The starting design was a 64-residue, three-helix minibinder modelled against 9364_t:CDS:1, a Paraglomus protein whose sequence here may represent a single domain.

Target sequence: MSVGSVCPLIDDLLFIKGTPTVLGEVPQAGEKRIYVVEFWASWCWPCRESIPHLSELGEKYKNRGVTVVGVTREKDYDKVKQFVAEMGDKMSYNVAIDVNLAAREALYVPSNAPGIPKAFVLVNNVVFWHGHPVDDDIEAEIIKAIETN

Starting design: MTEDQREYLRGVVEALEQADDDEELEDIHATFRAQVRRDPELAPLIPEVEAVVERARERIRRAR

In silico complex, binder last:
Amino acid sequence: MSVGSVCPLIDDLLFIKGTPTVLGEVPQAGEKRIYVVEFWASWCWPCRESIPHLSELGEKYKNRGVTVVGVTREKDYDKVKQFVAEMGDKMSYNVAIDVNLAAREALYVPSNAPGIPKAFVLVNNVVFWHGHPVDDDIEAEIIKAIETN
Amino acid sequence: MTEDQREYLRGVVEALEQADDDEELEDIHATFRAQVRRDPELAPLIPEVEAVVERARERIRRAR
Repeated sequence: MSVGSVCPLIDDLLFIKGTPTVLGEVPQAGEKRIYVVEFWASWCWPCRESIPHLSELGEKYKNRGVTVVGVTREKDYDKVKQFVAEMGDKMSYNVAIDVNLAAREALYVPSNAPGIPKAFVLVNNVVFWHGHPVDDDIEAEIIKAIETN
Repeated sequence: MTEDQREYLRGVVEALEQADDDEELEDIHATFRAQVRRDPELAPLIPEVEAVVERARERIRRAR
């Protein structure tokens, strides 16, 4: 998946925390929304580092049009809900289960991700950047997305 | 092996044992391998994880 690729409509995520969010909507004229999408799992040890980092960034940039969404493909919904509840304020953004794997097929698979955590920065429905939410400088990419017209 | 490493191992093993198809299994496996490349101190976990992966592959194959 190249930077500049179009994210198709993803409207079937099951949100278990925060505000239900649709990804891949075609923007209206003049609309600019920035989405930070992280693929994670409750068993993913390095995701425990990225989760509070993304929570901090979500709070920092929420008034700049930035929405953070965490997406897992795990099927044990009670275990996922329990993990999210235990993280509490350390995981303060919108969290969803990818029940039909639409987000996986639209973003994760085409990106040739080497594993999770894996993150995307979308400007409206266009992939602006993808990479590792801790090893790479995702905050710099969020700032670039905010500043790019 | 530290207690954090043992907890990580248990979580990875549980995820591998619950995987329903090859794509899910290989994604978990790839994530583990990527984490070992990032943190070589996890190398002692490799033998057990590889054994669990192979058993999970066989389980999924038989379930088809």

The binder's first two helices faced the target. Its Ala15, Ile28 and Thr31 gathered around target Trp43, while its Asp4 and Tyr8 lay against target Trp45. Around them, acidic binder side chains paired with target Arg48, Lys75, Lys79 and Arg104, and binder Arg38 paired with target Glu49 and Asp135.

All structures and binding effects described here were predicted by a model, and none is an experimental finding. Each round made replacements in the parent, the best binder up to that point, and was compared with it.

Round 1 changed Ala15 to Lys and Leu42 to Met. Ala15, in helix 1, rested on target Trp43, and Leu42, in helix 3, grazed target Trp45. With both replacements present, predicted binding was greatly diminished. Lys15 still met Trp43, Met42 lay against Trp45, and binder Asp21 gained a salt bridge to target Lys75. These contacts did not explain the loss, although a long, charged side chain may have fitted poorly in the alanine's space.

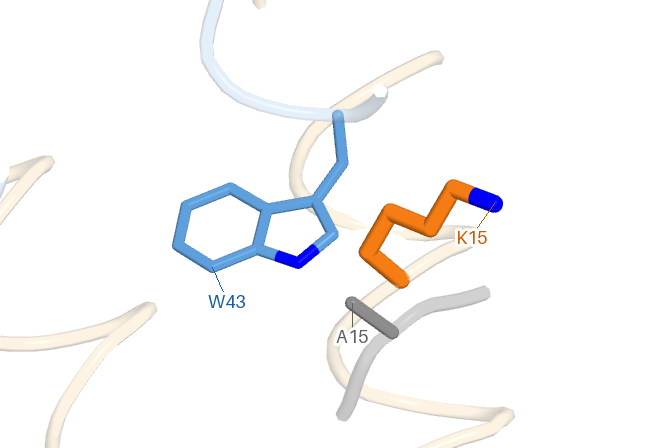
Ala15 to Lys beside target Trp43, with the old side chain gray, the new one orange and target residues blue, as in all close-ups. Each close-up shows one of several predicted models, with close polar atoms joined by dashes; only those that persist from model to model count as bonds in the text.

Round 2 changed Glu7 to Arg in helix 1, where the glutamate formed a salt bridge with target Arg48. Modelled binding under this replacement was essentially preserved. Arg7 lost the bridge and only brushed target Trp45, suggesting that the ion pair had contributed little. The parent was retained.

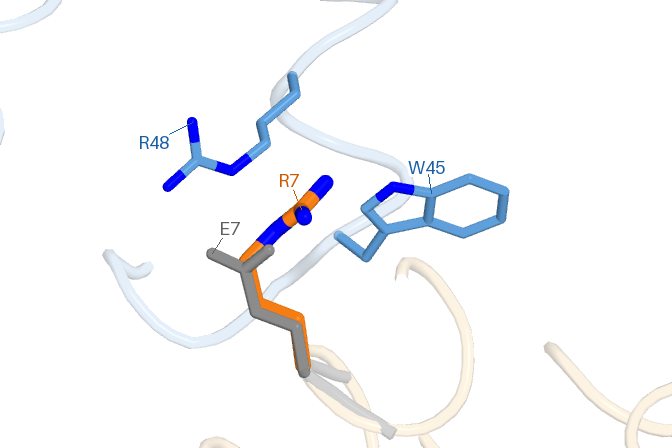
Glu7 to Arg, with target Trp45 and Arg48.

Round 3 changed Asp27 to Leu and Ala30 to Arg, both in helix 2. Asp27 paired with target Arg104 and lay against target Tyr108, to which it also hydrogen-bonded; Ala30 skimmed target Pro114. The variant was predicted to be a roughly equivalent binder and was not adopted. Leu27 contacted target Trp43 and Tyr108, and Arg30 rested on Pro114. Binder Asp21 took over the bridge to target Lys75 from binder Glu24, which also left target Arg73. New nonpolar contact may have offset the lost polar interactions.

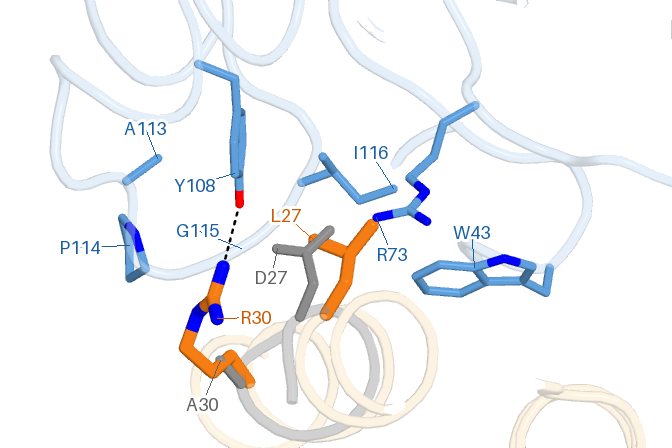
Asp27 to Leu and Ala30 to Arg, with target residues including Trp43, Tyr108 and Pro114.

Round 4 changed Glu14 to Asp and Asp27 to Asn. Glu14, in helix 1, bridged to target Lys79, and Asp27 engaged target Arg104 and Tyr108. When these were introduced, the computed complex was much weaker, and the binder could not be placed reliably. Shortening one acid and neutralizing the other may have undermined two salt bridges, without the nonpolar surface that leucine had offered. The two effects could not be separated.

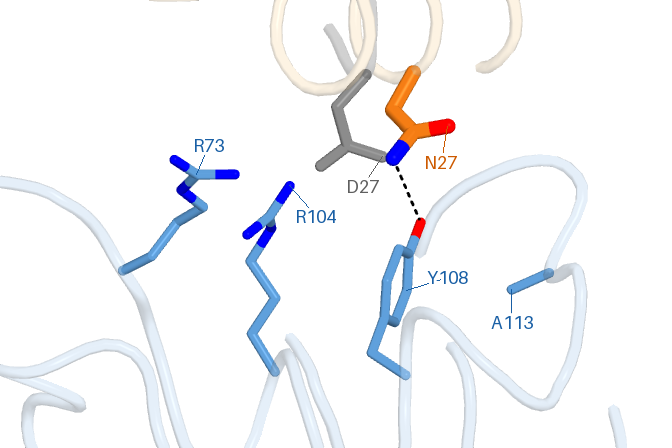
Asp27 to Asn, with target Arg73, Arg104, Tyr108 and Ala113.

Round 5 changed Ile28 to Val and Arg38 to Tyr in helix 2. Ile28 lay on target Trp43, and Arg38 bridged target Glu49 and Asp135. The pair made the binder less sticky toward the target in the model. Val28 still reached Trp43, but Tyr38 found no stable partner. Losing the positive charge opposite two acids was a plausible cause, though the smaller valine may have contributed.

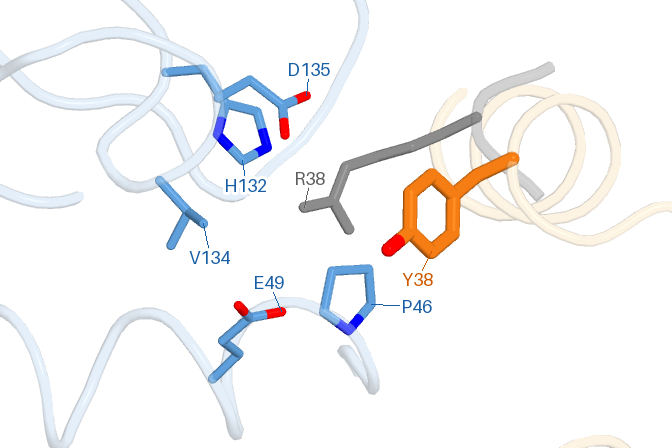
Arg38 to Tyr, with target residues including Glu49, His132 and Asp135.

Round 6 changed Ala15 to Leu and Glu24 to Pro. Ala15 sat on target Trp43, while Glu24, early in helix 2, lay along target Arg73 and paired with target Lys75. In their presence, predicted binding fell sharply, and no dependable binding mode emerged. Leucine may have crowded the tryptophan, while proline removed a charge and could have distorted the helix.

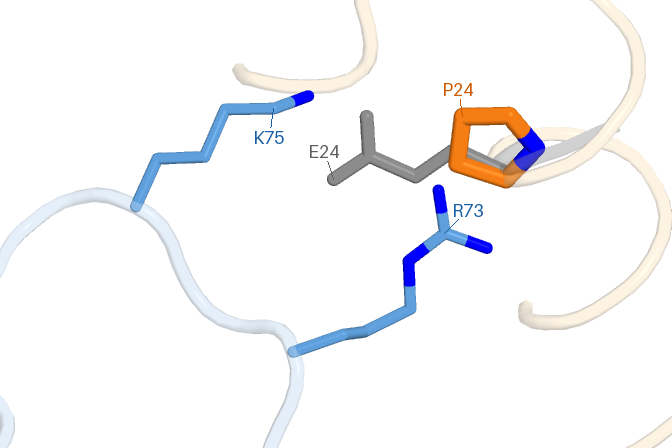
Glu24 to Pro, overlaid on the parent's pose, with target Arg73 and Lys75.

Round 7 changed Asp27 to Arg and Ile28 to Phe, at positions that contacted target Arg104 and Tyr108, and target Trp43, respectively. Modelled binding was severely impaired, and the binder's position was uncertain. Arginine would have faced a like charge, and phenylalanine may have been too bulky beside Trp43; either could have been responsible.

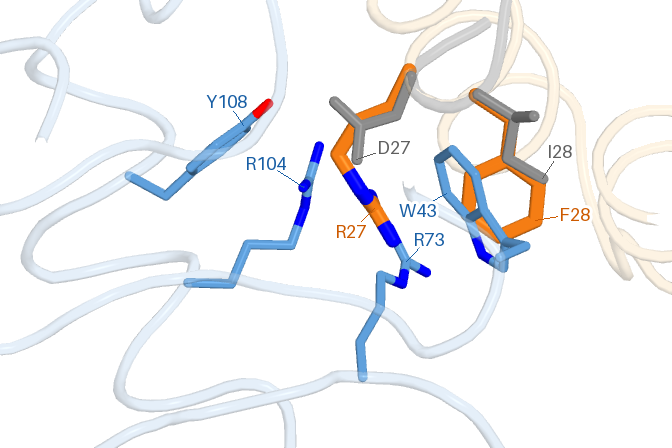
Asp27 to Arg and Ile28 to Phe, overlaid on the parent's pose, with target Trp43, Arg73, Arg104 and Tyr108.

Round 8 changed Glu23 to Asn and Gln35 to Glu, toward opposite ends of helix 2. Glu23 paired with target Arg104 but also lay near the like-charged target Glu105, and Gln35 rested on target Pro46. The variant was predicted to be an improved binder and became the parent. Asn23 stayed against Arg104 and hydrogen-bonded to target Arg73, while Glu35 kept the proline contact. Relief of repulsion from Glu105 may have helped, but neither replacement was tested alone.

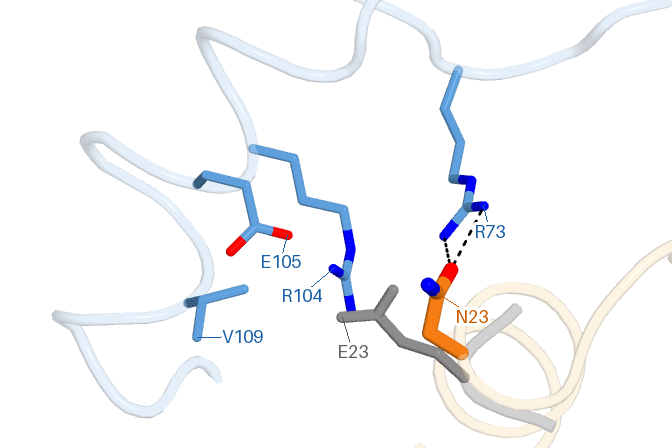
Glu23 to Asn, with target Arg73, Arg104, Glu105 and Val109.

Round 9 changed Thr31 to Ser in the middle of helix 2. The threonine touched target Trp43 and Ile116 and hydrogen-bonded to the Ile116 backbone. With serine introduced, the computed complex was much tighter, and this variant became the parent. Ser31 kept the hydrogen bond and the Trp43 contact but no longer pressed against Ile116. Removing the methyl group probably eased a cramped site while preserving the useful hydroxyl.

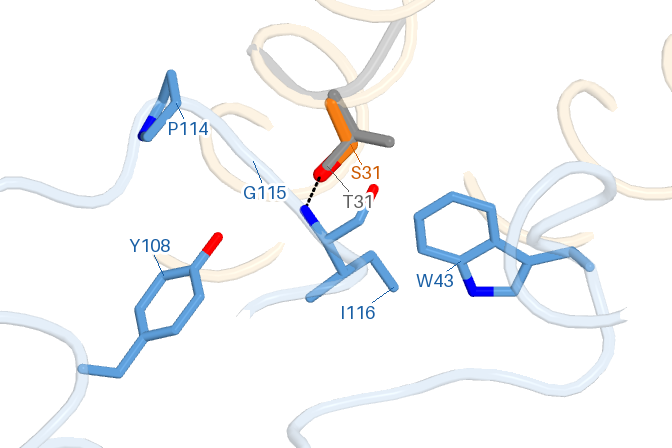
Thr31 to Ser, with target residues including Trp43, Gly115 and Ile116.

Round 10 changed Glu54 to Ala at a helix 3 position with no persistent target contact. This left the binder about as sticky in the model as before. Alanine likewise made no contact, as expected away from the interface, and the parent was retained.

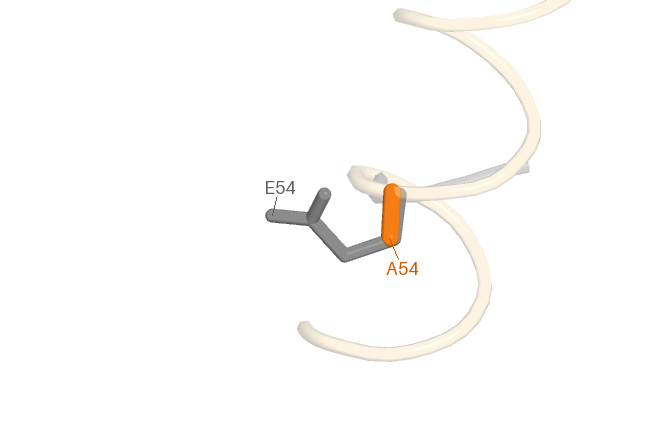
Glu54 to Ala, with no target residue close enough to be drawn.

Round 11 changed Asp27 to Arg alone. In the current parent, the aspartate bridged both Arg73 and Arg104 of the target. In the presence of arginine, predicted binding was greatly diminished, and no reliable complex was obtained. A positive charge between two target arginines was probably repelled, which could also have accounted for round 7.

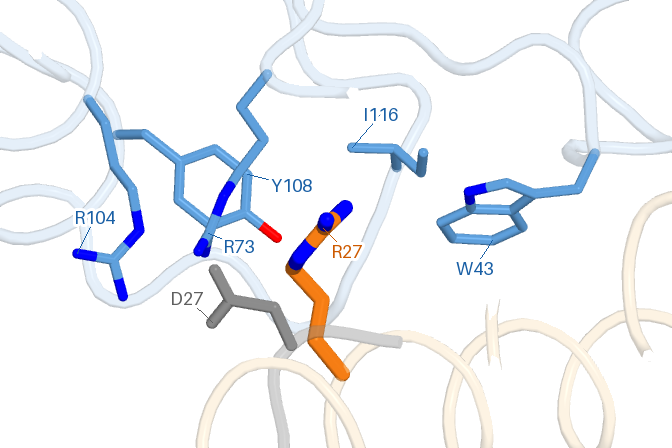
Asp27 to Arg, with target residues including Arg73, Arg104 and Tyr108.

Round 12 changed Ala15 to Arg and Glu24 to Lys. The alanine contacted target Trp43, and the glutamate target Arg73 and Lys75. Under these replacements, modelled binding was heavily impaired, with no well-defined placement. Both brought positive charge toward a basic surface, and Arg15 added bulk beside the tryptophan, so either may have contributed.

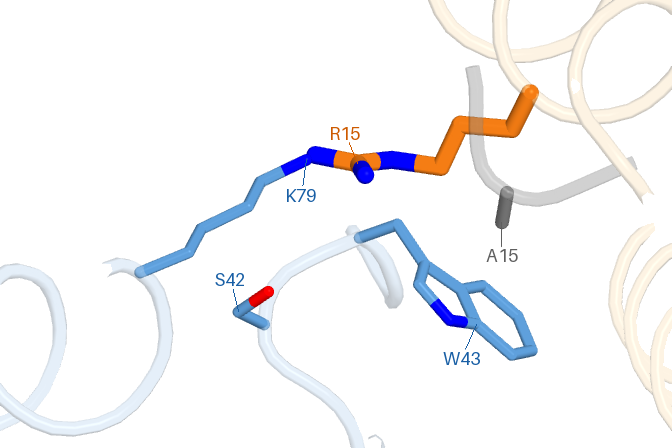
Ala15 to Arg, with target Ser42, Trp43 and Lys79.

Round 13 changed Asn23 back to Glu and Glu35 to Arg. Asn23 hydrogen-bonded to target Arg73, and Glu35 lay on target Pro46. The variant was predicted to be a far poorer binder. Glu23 regained the bridge to target Arg104 along with its proximity to target Glu105. Arg35 spread across target Trp45 and Pro46, and binder Ala34 lost its contact with target Pro114. Renewed repulsion, or a shift of helix 2 caused by the arginine, may have been responsible.

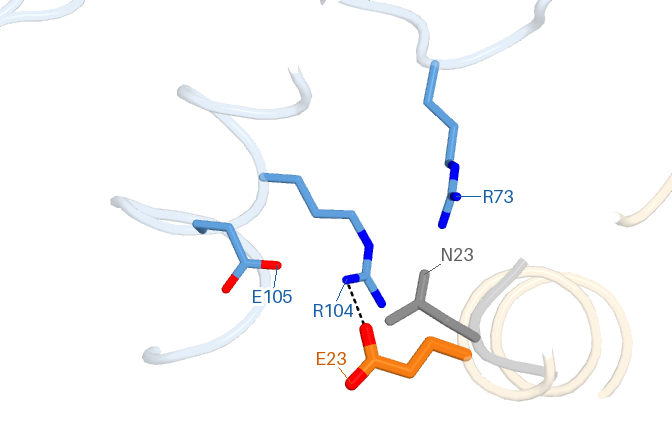
Asn23 to Glu, with target Arg73, Arg104 and Glu105.

Round 14 changed Ala30 to Arg alone, where the alanine only just reached target Pro114. With arginine introduced, the computed complex was essentially no different, and the parent stood. Arg30 lay against the proline, as in round 3, so this site appeared to accommodate a long side chain without rewarding it.

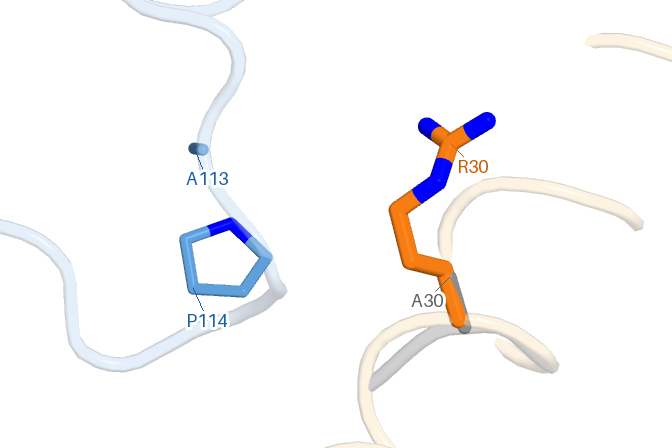
Ala30 to Arg, with target Ala113 and Pro114.

Round 15 changed Asp21 to Trp in the loop between helices 1 and 2, where the aspartate grazed target Arg73. The replacement made the binder neither noticeably more nor less sticky in the model and was not kept. Trp21 also only brushed Arg73, and the backbone of binder Gln18 gained a hydrogen bond to target Lys75. The large ring probably remained mostly exposed.

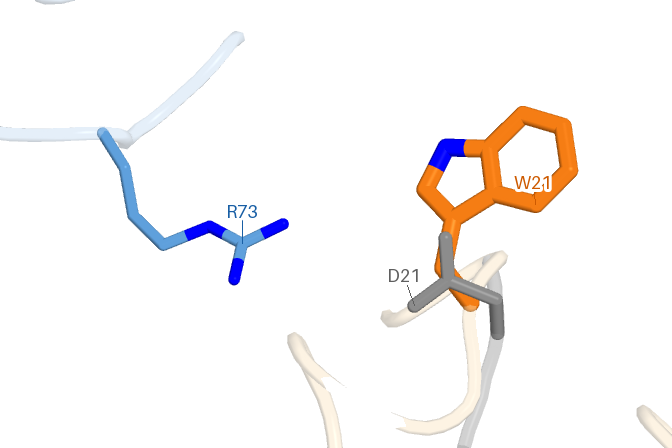
Asp21 to Trp, with target Arg73.

Round 16 changed Asn23 to His and Asp27 to Glu. Asn23 hydrogen-bonded to target Arg73, and Asp27 bridged target Arg73 and Arg104. With both present, predicted binding dropped markedly. His23 lost the hydrogen bond and merely skimmed Arg104. Glu27 kept both bridges and lay against Arg104 and target Tyr108, while binder Ala34 left target Pro114. The larger side chains may have displaced helix 2; retaining the charge pairs was evidently not enough.

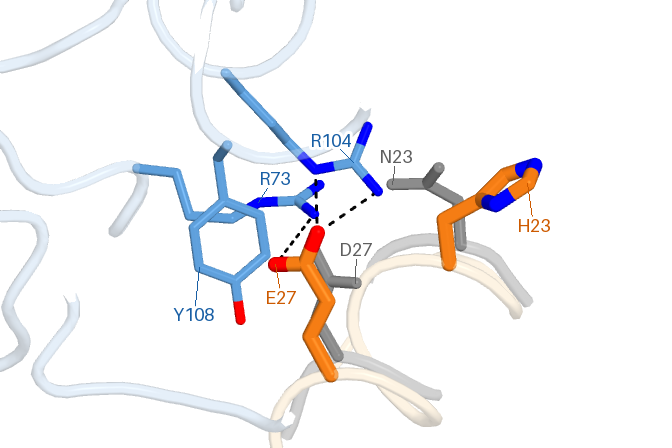
Asp27 to Glu and Asn23 to His, with target Arg73, Arg104 and Tyr108.

Round 17 changed Ala15 to Met and Ser31 to His. Both original residues touched target Trp43, and the serine also hydrogen-bonded to the target Ile116 backbone. Modelled binding was severely impaired, and the binder found no trustworthy orientation. Each replacement added bulk beside the same tryptophan, making crowding a likely cause, though their shares were unknown.

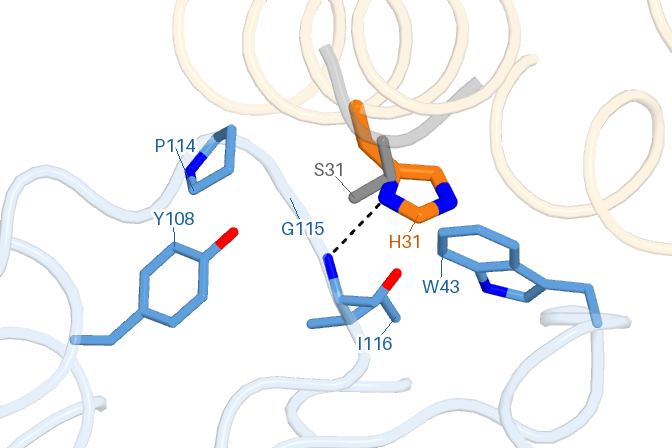
Ser31 to His, with target residues including Trp43, Gly115 and Ile116.

Round 18 changed Asp4 to Pro near the start of helix 1, where the aspartate lay on target Trp45. The variant was predicted to be a comparable binder and was not adopted. Pro4 kept that contact, and binder Tyr8 gained one with target Pro46. Proline is often tolerated in the first turn of a helix, which may explain the lack of effect.

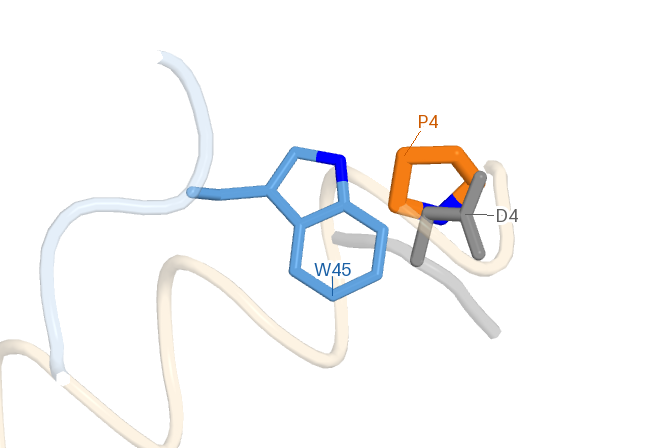
Asp4 to Pro, with target Trp45.

Round 19 changed Ala15 to Leu alone, at the helix 1 contact with target Trp43. When leucine was introduced, the computed complex was far weaker and could not be positioned with confidence. Leucine was therefore sufficient for a large predicted loss. Together with the paired variants containing Lys, Arg or Met here, this suggested little room beyond a methyl group.

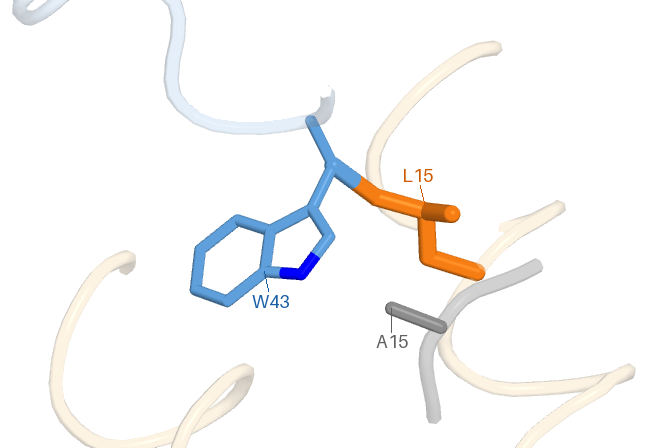
Ala15 to Leu, with target Trp43.

The best design overall came from round 9 and carried Glu23 to Asn, Thr31 to Ser and Gln35 to Glu. It was predicted to bind far better than the starting design, and its interface was modelled with confidence.

Final design: MTEDQREYLRGVVEALEQADDDNELEDIHASFRAEVRRDPELAPLIPEVEAVVERARERIRRAR

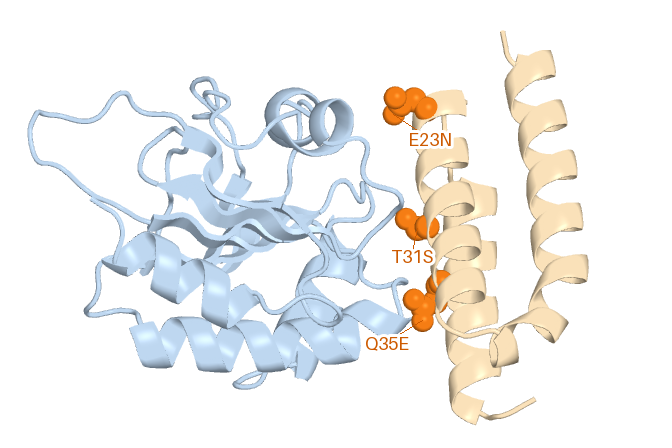
The final complex, with the target pale blue, the binder pale orange and the side chains that differ from the start as orange spheres.

The predictions favored a close, uncrowded fit around target Trp43, formed by binder Ala15, Ile28 and Ser31. Position 15 appeared to need a very small side chain, and position 31 a small hydroxyl able to reach the target Ile116 backbone. Added bulk at these three positions always accompanied large predicted losses, although only position 15 was enlarged alone.

Opposite the target's basic patch of Arg73, Lys75, Lys79 and Arg104, the favored binder presented Glu14, Asp20, Glu24 and Asp27. Position 27 tolerated leucine in one paired variant, but the predictions argued strongly against a positive charge there. They favored neutral Asn23, near target Glu105, in combination with Glu35 on target Pro46, and supported keeping Arg38 opposite target Glu49 and Asp135. Binder Asp4 and Tyr8 covered target Trp45, while positions 4, 7, 21, 30 and 54 accepted the replacements tried with little predicted effect. Overall, the models favored matched charges around a compact center, and extra contacts from larger side chains brought no predicted gain.